# Fitting a nanobody to a hydrophobic patch with an acidic rim

A hydrophobic patch bordered by carboxylates poses two chemical problems at once. A binder must cover the nonpolar surface closely enough to exclude water, yet leave the neighbouring charges solvated or supply them with polar partners. The largely helical site considered here, on a carrier domain-containing protein from Bacillota, is of this kind, and the binder is a nanobody. Nothing has been assayed: all structures and effects on binding are a model's predictions.

Target sequence: MNNLDFEEFKKAISDYVGVDTEEINENTDVYDDLYLDSLGLFGLGSEITDIFGLTVPLSLVASISKVGEIFDLLNEKGIPAED

Starting nanobody: EVQLVESGGGLVQPGRSLTLSCAASGFTISNAVSGWYRQAPGKQRELVAAILGSRKEPADSVKGRFTISRDNAKNSIYLQMNSLRPEDTALYYCAIDSNRKGYSRRGANEQYWGQGTQVTVSS

This is the structural model for those sequences.
């Protein structure tokens, strides 16, 4: 079921962090390039969950940092949110 | 002016419980991303638990033992720490990320931090 659109994914990140979508690609680092920390990443993840209805455990995201890696993780291992 | 005041730290024996509190003023936390960090001597600061709305995420190292909560009426967040272990010894910080949706150049993530409350778990 997980067939996320990368451009929609980038827009969600763009809206959350305030960076134009044209500045975001699969190699963008959420920590180094978007200046998030662990709390900020949780907040971004919650926003993505609100938009796409998918969630992954934060522990799986903690070892990755690239936008493309997070996108792939959501597509591969994302589960429906909201219980 | 935003202020975060932590309380509830102390010296406790292993296996005991503590509740940390963080009272916020100058900022309404009901829709903010909030959490607890900790830093032990010689180690990097790490996120312990985060909350936004009804979503809560404890770190793996404390899952099942620590619970984060928020009381919107008191504009406060809490950390219930059960089954404390010596490795939980650290300075615990409350943090708020006042992220804004929408366009913002050079996102000044307005993170606010308390001064910390010490938790020491020792026999």
């Amino acid at each position: 079921m997980n067939n996320l659109d990368f451009e929609e994914f980038k827009k969600a990140i763009s809206d959350y962090v305030g960076v134009d979508t044209e500045e975001i690609n699969e190699n963008t680092d959420v920590y180094d390039d978007l200046y998030l920390d662990s709390l900020g990443l949780f907040g971004l993840g919650s926003e993505i969950t609100d938009i796409f209805g998918l969630t992954v455990p934060l522990s799986l995201v903690a070892s990755i940092s690239k936008v493309g890696e997070i996108f792939d993780l959501l597509n591969e291992k994302g589960i429906p949110a909201e219980d | 002016e935003v202020q975060l005041v932590e309380s509830g730290g102390g010296l406790v024996q292993p296996g005991r419980s503590l509740t940390l509190s963080c009272a916020a003023s100058g900022f309404t936390i009901s829709n903010a991303v909030s959490g607890w960090y900790r830093q032990a001597p010689g180690k990097q600061r790490e996120l312990v638990a985060a909350i936004l709305g009804s979503r809560k995420e404890p770190a793996d190292s404390v899952k099942g033992r620590f619970t984060i909560s928020r009381d919107n009426a008191k504009n406060s967040i809490y950390l219930q720490m059960n089954s404390l272990r010596p490795e939980d010894t650290a300075l615990y910080y409350c943090a708020i990320d006042s992220n804004r949706k929408g366009y913002s150049r050079r996102g000044a993530n307005e993170q606010y931090w308390g001064q910390g409350t010490q938790v020491t778990v020792s026999s």

Numbering runs sequentially along each chain and follows no antibody scheme. In the starting complex, target Leu39 and Phe42 lie against nanobody Val33 of CDR1, Tyr37 and Leu47 of the framework, and Ala50, Leu52 and Glu57 of CDR2. Around them, target Asp37, Glu47 and Asp50 meet polar side chains. Each design below modifies the running best, initially the starting nanobody.

## V33T, E57I and Y103P

This design edits all three CDRs. Val33 touches target Leu39, Phe42 and Gly43; Glu57 rests against target Phe42 and Leu58, hydrogen-bonding to the latter's backbone; Tyr103 grazes target Gly18. Against the target, the edited form is predicted to perform far worse than the running best, and it is discarded. No reliable complex emerges, so contacts cannot identify the edit responsible.

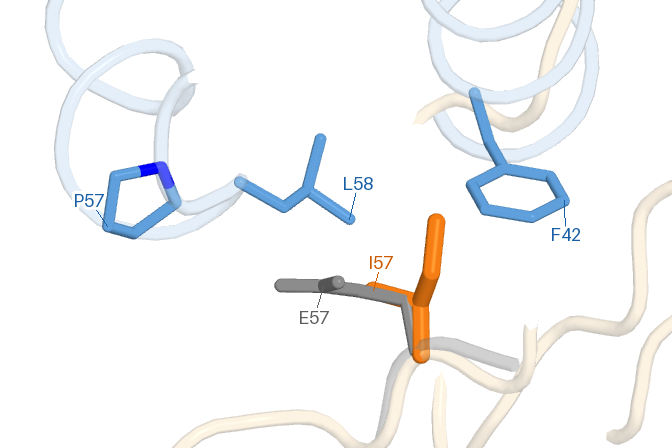
E57I, with the variant laid onto the earlier pose, shows the old side chain in gray, the new in orange, and target Phe42, Pro57 and Leu58 in blue. Dashes in these pictures mark polar contacts in a single prediction; the discussion ignores those that don't recur across predictions.

## N99L and K101Y

In CDR3, Asn99 hydrogen-bonds to the backbone of target Tyr16, and Lys101 forms a salt bridge with target Glu47. With N99L and K101Y included, the binder is expected to track the running best closely, and neither is kept. Leu99 finds no steady partner, while Tyr101 lies against Glu47 and hydrogen-bonds to it, perhaps offsetting the lost interactions.

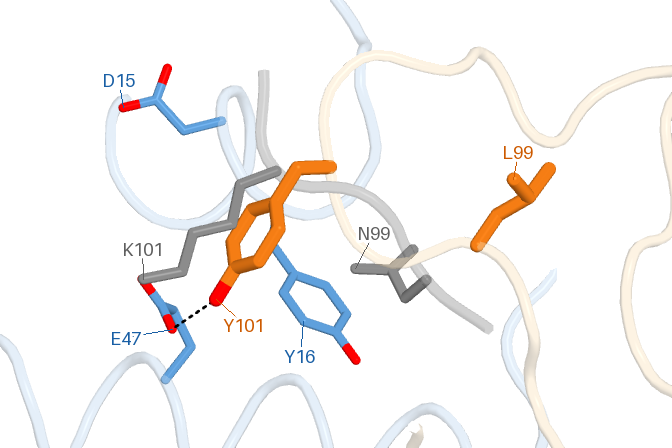
K101Y and N99L are shown with target Asp15, Tyr16 and Glu47.

## G107N

G107N adds a side chain where CDR3 just brushes target Val17. Modelled in complex with the target, the variant seems no different as a binder and is set aside. Asn107 makes no lasting contact, which suggests that the amide is merely tolerated.

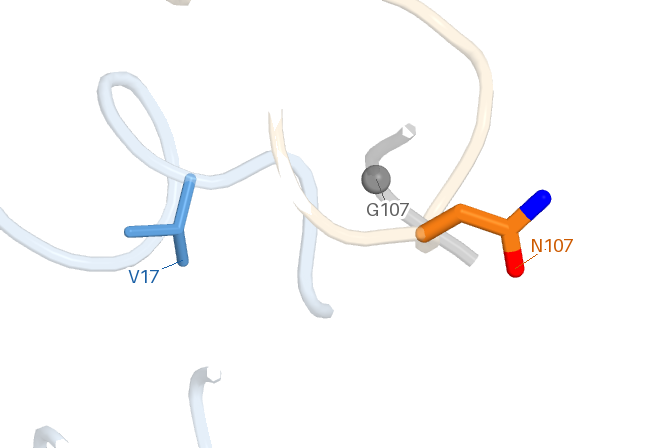
G107N is shown with target Val17.

## N99R, G107N and N109L

Asn99 bonds to the backbone of target Tyr16, Gly107 skims target Val17, and Asn109, also in CDR3, has no regular partner. Swap in N99R, G107N and N109L, and the nanobody ends up a stronger predicted binder, becoming the running best. Arg99 lies against Tyr16, Leu109 lightly touches target Tyr35, and Asn107 remains free. Since G107N alone changes little, the gain probably involves the other edits; arginine plausibly suits so acidic a target.

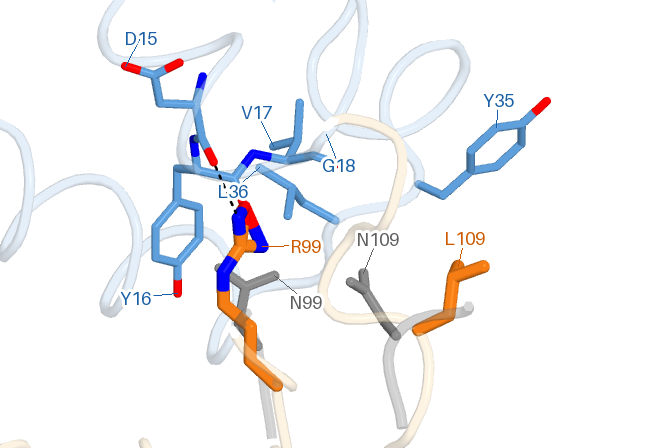
N99R and N109L appear among target residues including Tyr16, Val17 and Tyr35.

## L52D, R99F and R105Y

Leu52 covers target Phe42, Arg99 meets target Tyr16, and Arg105 of CDR3 has no settled contact. This form is computed to perform on a par with the running best, which stands. Asp52 still touches Phe42 and hydrogen-bonds to target Ser46, Phe99 stays against Tyr16, and Tyr105 reaches target Val17 and Gly18. The added contacts may be cancelled by a less favorable overall charge.

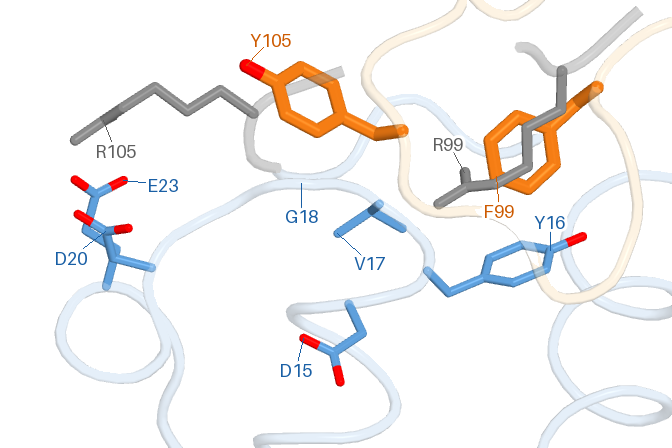
R99F and R105Y appear near target residues including Tyr16, Val17 and Gly18.

## A50M and R105A

Nanobody Ala50 sits directly against target Phe42, whereas Arg105 is unengaged. As long as A50M and R105A are included, the binder is predicted to fall far short of the running best, so both are dropped. The model cannot place it with confidence. Crowding of Phe42 by methionine is a likely cause, although the edits are not separated.

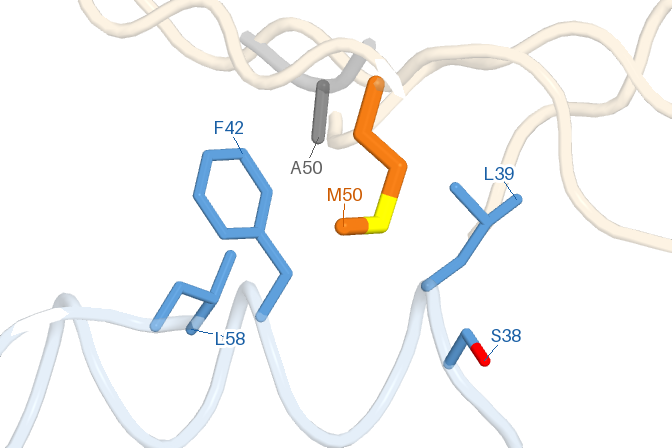
A50M is shown with target Ser38, Leu39, Phe42 and Leu58.

## R99M, R105F and Q111N

Within CDR3, Arg99 leans on target Tyr16, Arg105 lacks a partner, and Gln111 hydrogen-bonds to target Asp37. The modelled variant is seemingly a much weaker binder and is rejected. Met99 only grazes target Tyr16, Tyr35 and Leu36, Phe105 holds nothing, and Asn111 keeps the Asp37 bond. These contacts do not explain so large a loss. Nor does charge alone, since the design containing L52D also removes both arginines.

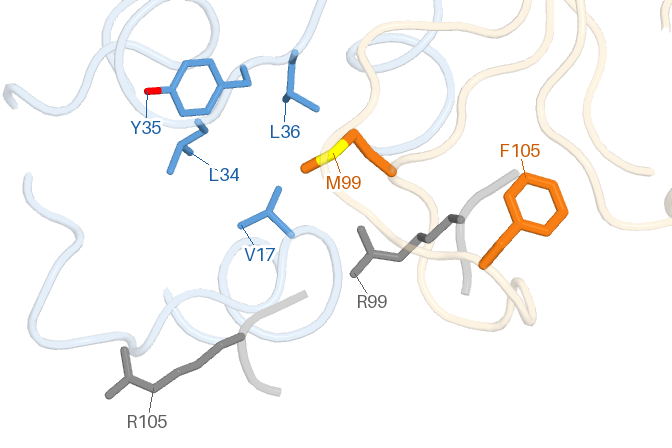
R99M and R105F, with the old binder laid onto the new pose, appear beside target Val17, Leu34, Tyr35 and Leu36.

## E57I and R105G

Glu57 contacts target Phe42 and Leu58, with a hydrogen bond to the Leu58 backbone; Arg105 remains free. Swap in E57I and R105G, and predicted binding is much like that of the running best, which is retained. Ile57 preserves the packing without the bond, and Gly105 has no steady contact. Elsewhere, nanobody Arg106 pairs with target Asp20 and Leu109 meets target Tyr16. E57I alone is thus unlikely to explain the first design's loss.

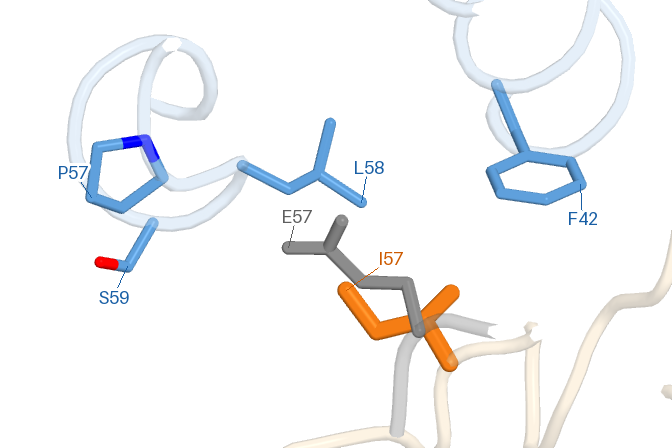
E57I is shown with target Phe42, Pro57, Leu58 and Ser59.

## S104G

S104G removes a CDR3 side chain with no stable hold on the target. The glycine form is predicted to perform on a par with the running best and is not adopted. Gly104 just reaches target Gly18, and the serine hydroxyl appears dispensable.

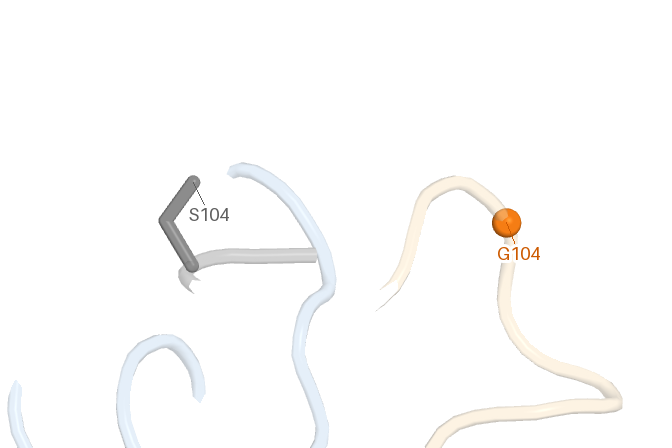
S104G is shown with the old binder laid onto the new pose and no target residue near enough to draw.

## G35L and R55S

Gly35 of CDR1 lightly touches target Leu39. Arg55 of CDR2 lies along target Ser46 and Thr49, bonds to the Ser46 backbone and forms a salt bridge with target Asp50. With G35L and R55S included, the binder is expected to underperform the running best severely, and both are discarded. No dependable pose is found. Leucine may crowd Leu39, serine is probably too short to replace arginine, and either could account for the result.

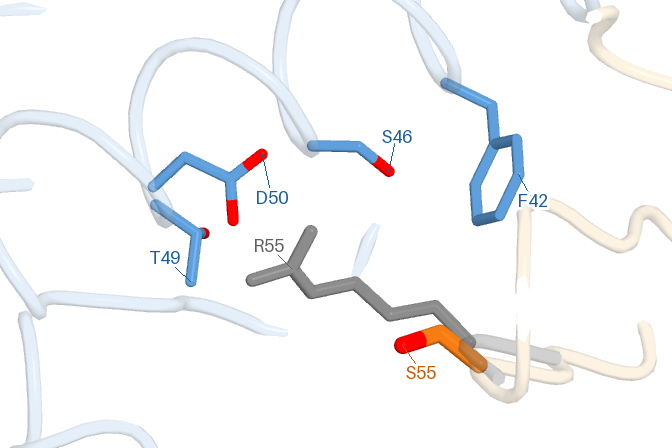
R55S, with the variant laid onto the earlier pose, appears beside target Phe42, Ser46, Thr49 and Asp50.

## V33T, A95H and N107S

Val33 spans target Leu39, Phe42 and Gly43; in CDR3, Ala95 brushes Leu39 and Asn107 is unengaged. In the modelled complex, the variant appears a weaker binder and is not kept. Thr33 loses Gly43, and Ser107 stays free. His95 presses against Leu39 and hydrogen-bonds to target Asp37, while nanobody Tyr37 loses its own bond to that carboxylate. Histidine may displace an existing partner, or threonine may be too polar for the patch.

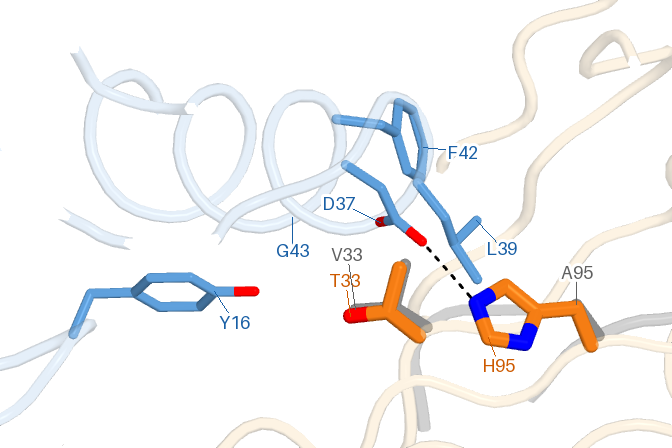
V33T and A95H are shown with target Tyr16, Asp37, Leu39, Phe42 and Gly43.

## A95R and R106T

Ala95 makes slight contact with target Leu39, as Arg106 of CDR3 does with target Val17 and Gly18. Swap in A95R and R106T, and the nanobody ends up a weaker predicted binder, so neither is carried forward. Arg95 lies against Leu39, Thr106 has no lasting contact, and nanobody Gln111 loses its bond to target Asp37. Both designs that enlarge position 95 cost Asp37 an existing partner, suggesting that space there is limited.

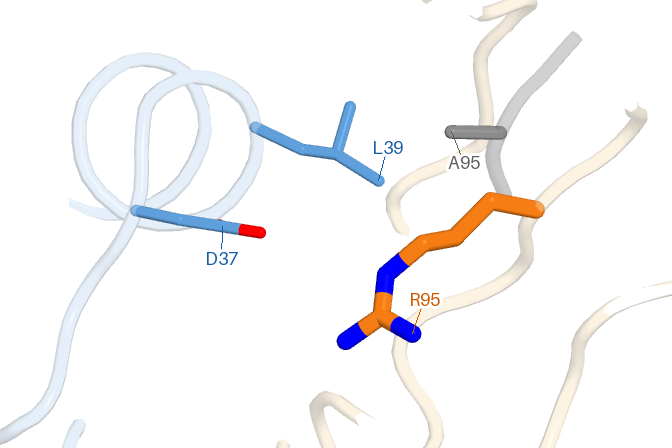
A95R is shown with target Asp37 and Leu39.

## S34F, R99Y and N107T

Ser34 of CDR1 skims target Leu39, Arg99 rests on target Tyr16, and Asn107 is free. This form is computed to perform worse than the running best and is dropped. Tyr99 contacts target Val17 and bonds to its backbone, Thr107 and Arg106 reach target Tyr35, and Leu109 meets target Asp37. Phe34 still only skims Leu39, however, while nanobody Val33 loses target Gly43 and nanobody Leu47 loses Leu39. Peripheral gains apparently cannot repay a loosened centre.

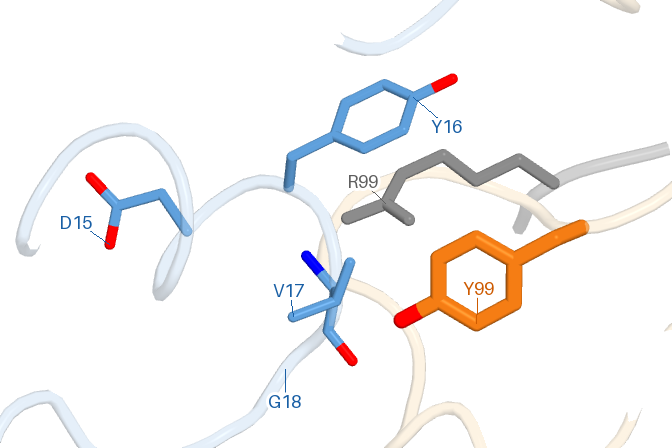
R99Y is shown with target Asp15, Tyr16, Val17 and Gly18.

## R105N and R106K

Arg105 has no regular partner, and Arg106 grazes target Val17 and Gly18. With R105N and R106K in place, the binder is expected to track the running best, which stands. Asn105 brushes Gly18, Lys106 is unengaged, and nanobody Leu109 gains contact with target Leu36. The loop seems to exchange one marginal arrangement for another.

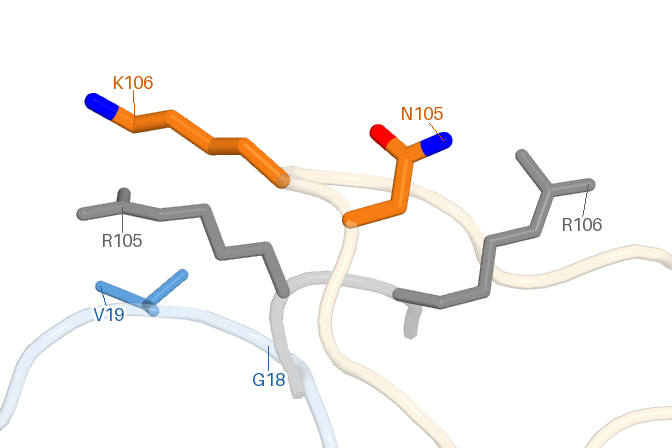
R106K and R105N, with the old binder laid onto the new pose, appear beside target Gly18 and Val19.

## L52V

L52V shortens a CDR2 side chain that lies against target Phe42. Modelled with the target, the variant is seemingly a stronger binder and becomes the running best. Val52 retains Phe42, while nanobody Arg99 gains a salt bridge with target Glu47 and Leu109 settles against target Tyr16. The gain belongs to this single edit, perhaps because a smaller side chain lets the whole binding face seat better.

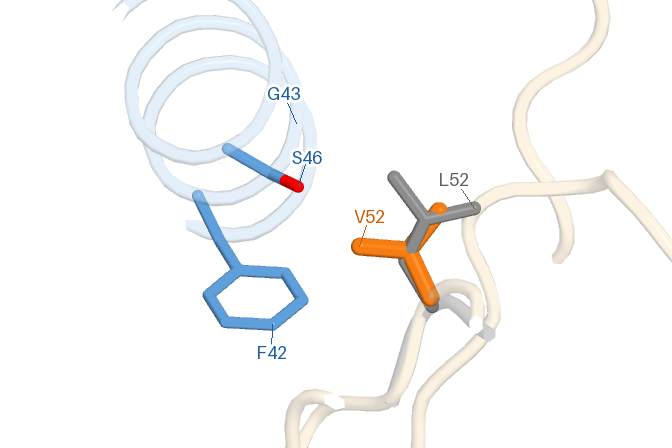
L52V is shown with target Phe42, Gly43 and Ser46.

## G53K and R105G

Gly53 of CDR2 has no steady contact, and Arg105 now grazes target Gly18 and Val19. Swap in G53K and R105G, and predicted binding strengthens, so both are carried forward. Lys53 forms a salt bridge with target Asp50. Gly105 is free, but neighbouring Arg106 bonds to target Ser14 and pairs with target Asp15, whose backbone also bonds to nanobody Asn107. The lysine's charge and a more flexible CDR3 may both contribute.

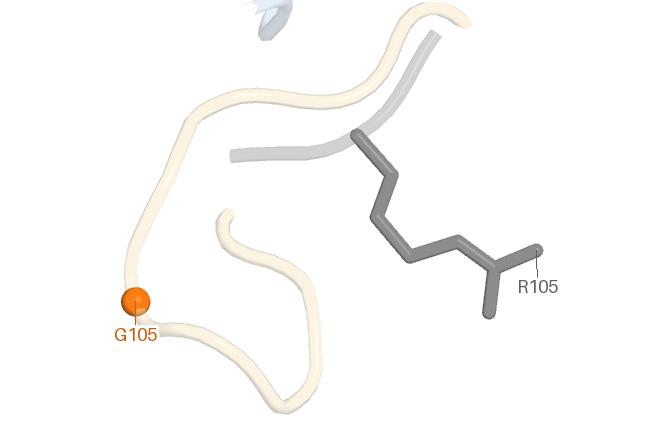
R105G is shown with the old binder laid onto the new pose and no target residue within drawing distance.

## E57M

E57M removes the charge from Glu57, which lies against target Phe42 and Leu58. The methionine form is predicted to perform on a par with the running best and is not adopted. Met57 keeps both contacts, although nanobody Arg106 loses its salt bridge with target Asp15. As with isoleucine, packing here seems to matter more than charge.

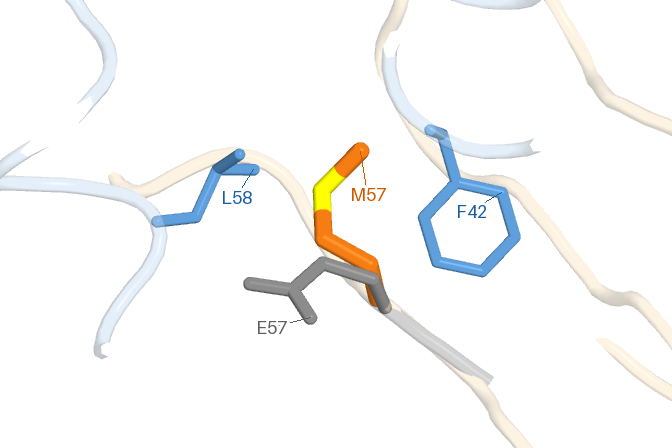
E57M is shown with target Phe42 and Leu58.

## L52V, G53K, N99R, R105G, G107N and N109L together

The best design overall carries these six edits. Its interface is confidently modelled, and it is predicted to bind far better than the starting nanobody.

Final sequence: EVQLVESGGGLVQPGRSLTLSCAASGFTISNAVSGWYRQAPGKQRELVAAIVKSRKEPADSVKGRFTISRDNAKNSIYLQMNSLRPEDTALYYCAIDSRRKGYSGRNALEQYWGQGTQVTVSS

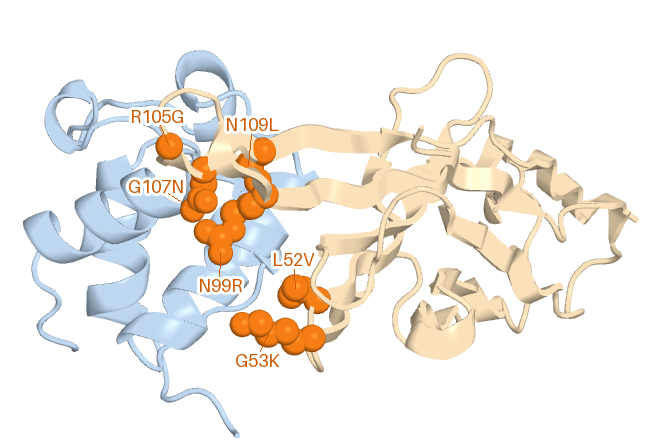
The whole final complex shows the target in pale blue, the binder in pale orange, and side chains that differ from the start as orange spheres.

The predictions favor a compact hydrophobic centre over target Leu39 and Phe42, built from nanobody Val33, Tyr37, Leu47, Ala50 and Val52. Valine is preferred to leucine at position 52, while position 57 accepts glutamate, isoleucine or methionine, each able to reach target Phe42 and Leu58.

Around this centre, they favor well-placed cations and hydrogen-bond donors: Lys53 and Arg55 for target Asp50, Arg99 for target Glu47, Arg106 for target Asp15, and Tyr37 and Gln111 for target Asp37. Arg99 and Leu109 also cover target Tyr16, whereas nanobody positions 104 and 105 can do without side chains.

The predictions argue against added bulk at nanobody positions 34, 35, 50 and 95, threonine at 33, proline at 103, and shortening Arg55 or Gln111, although each caution rests on designs with several edits. Above all, they favor adding contacts at the acidic rim only where the central packing and the bonds to target Asp37 survive.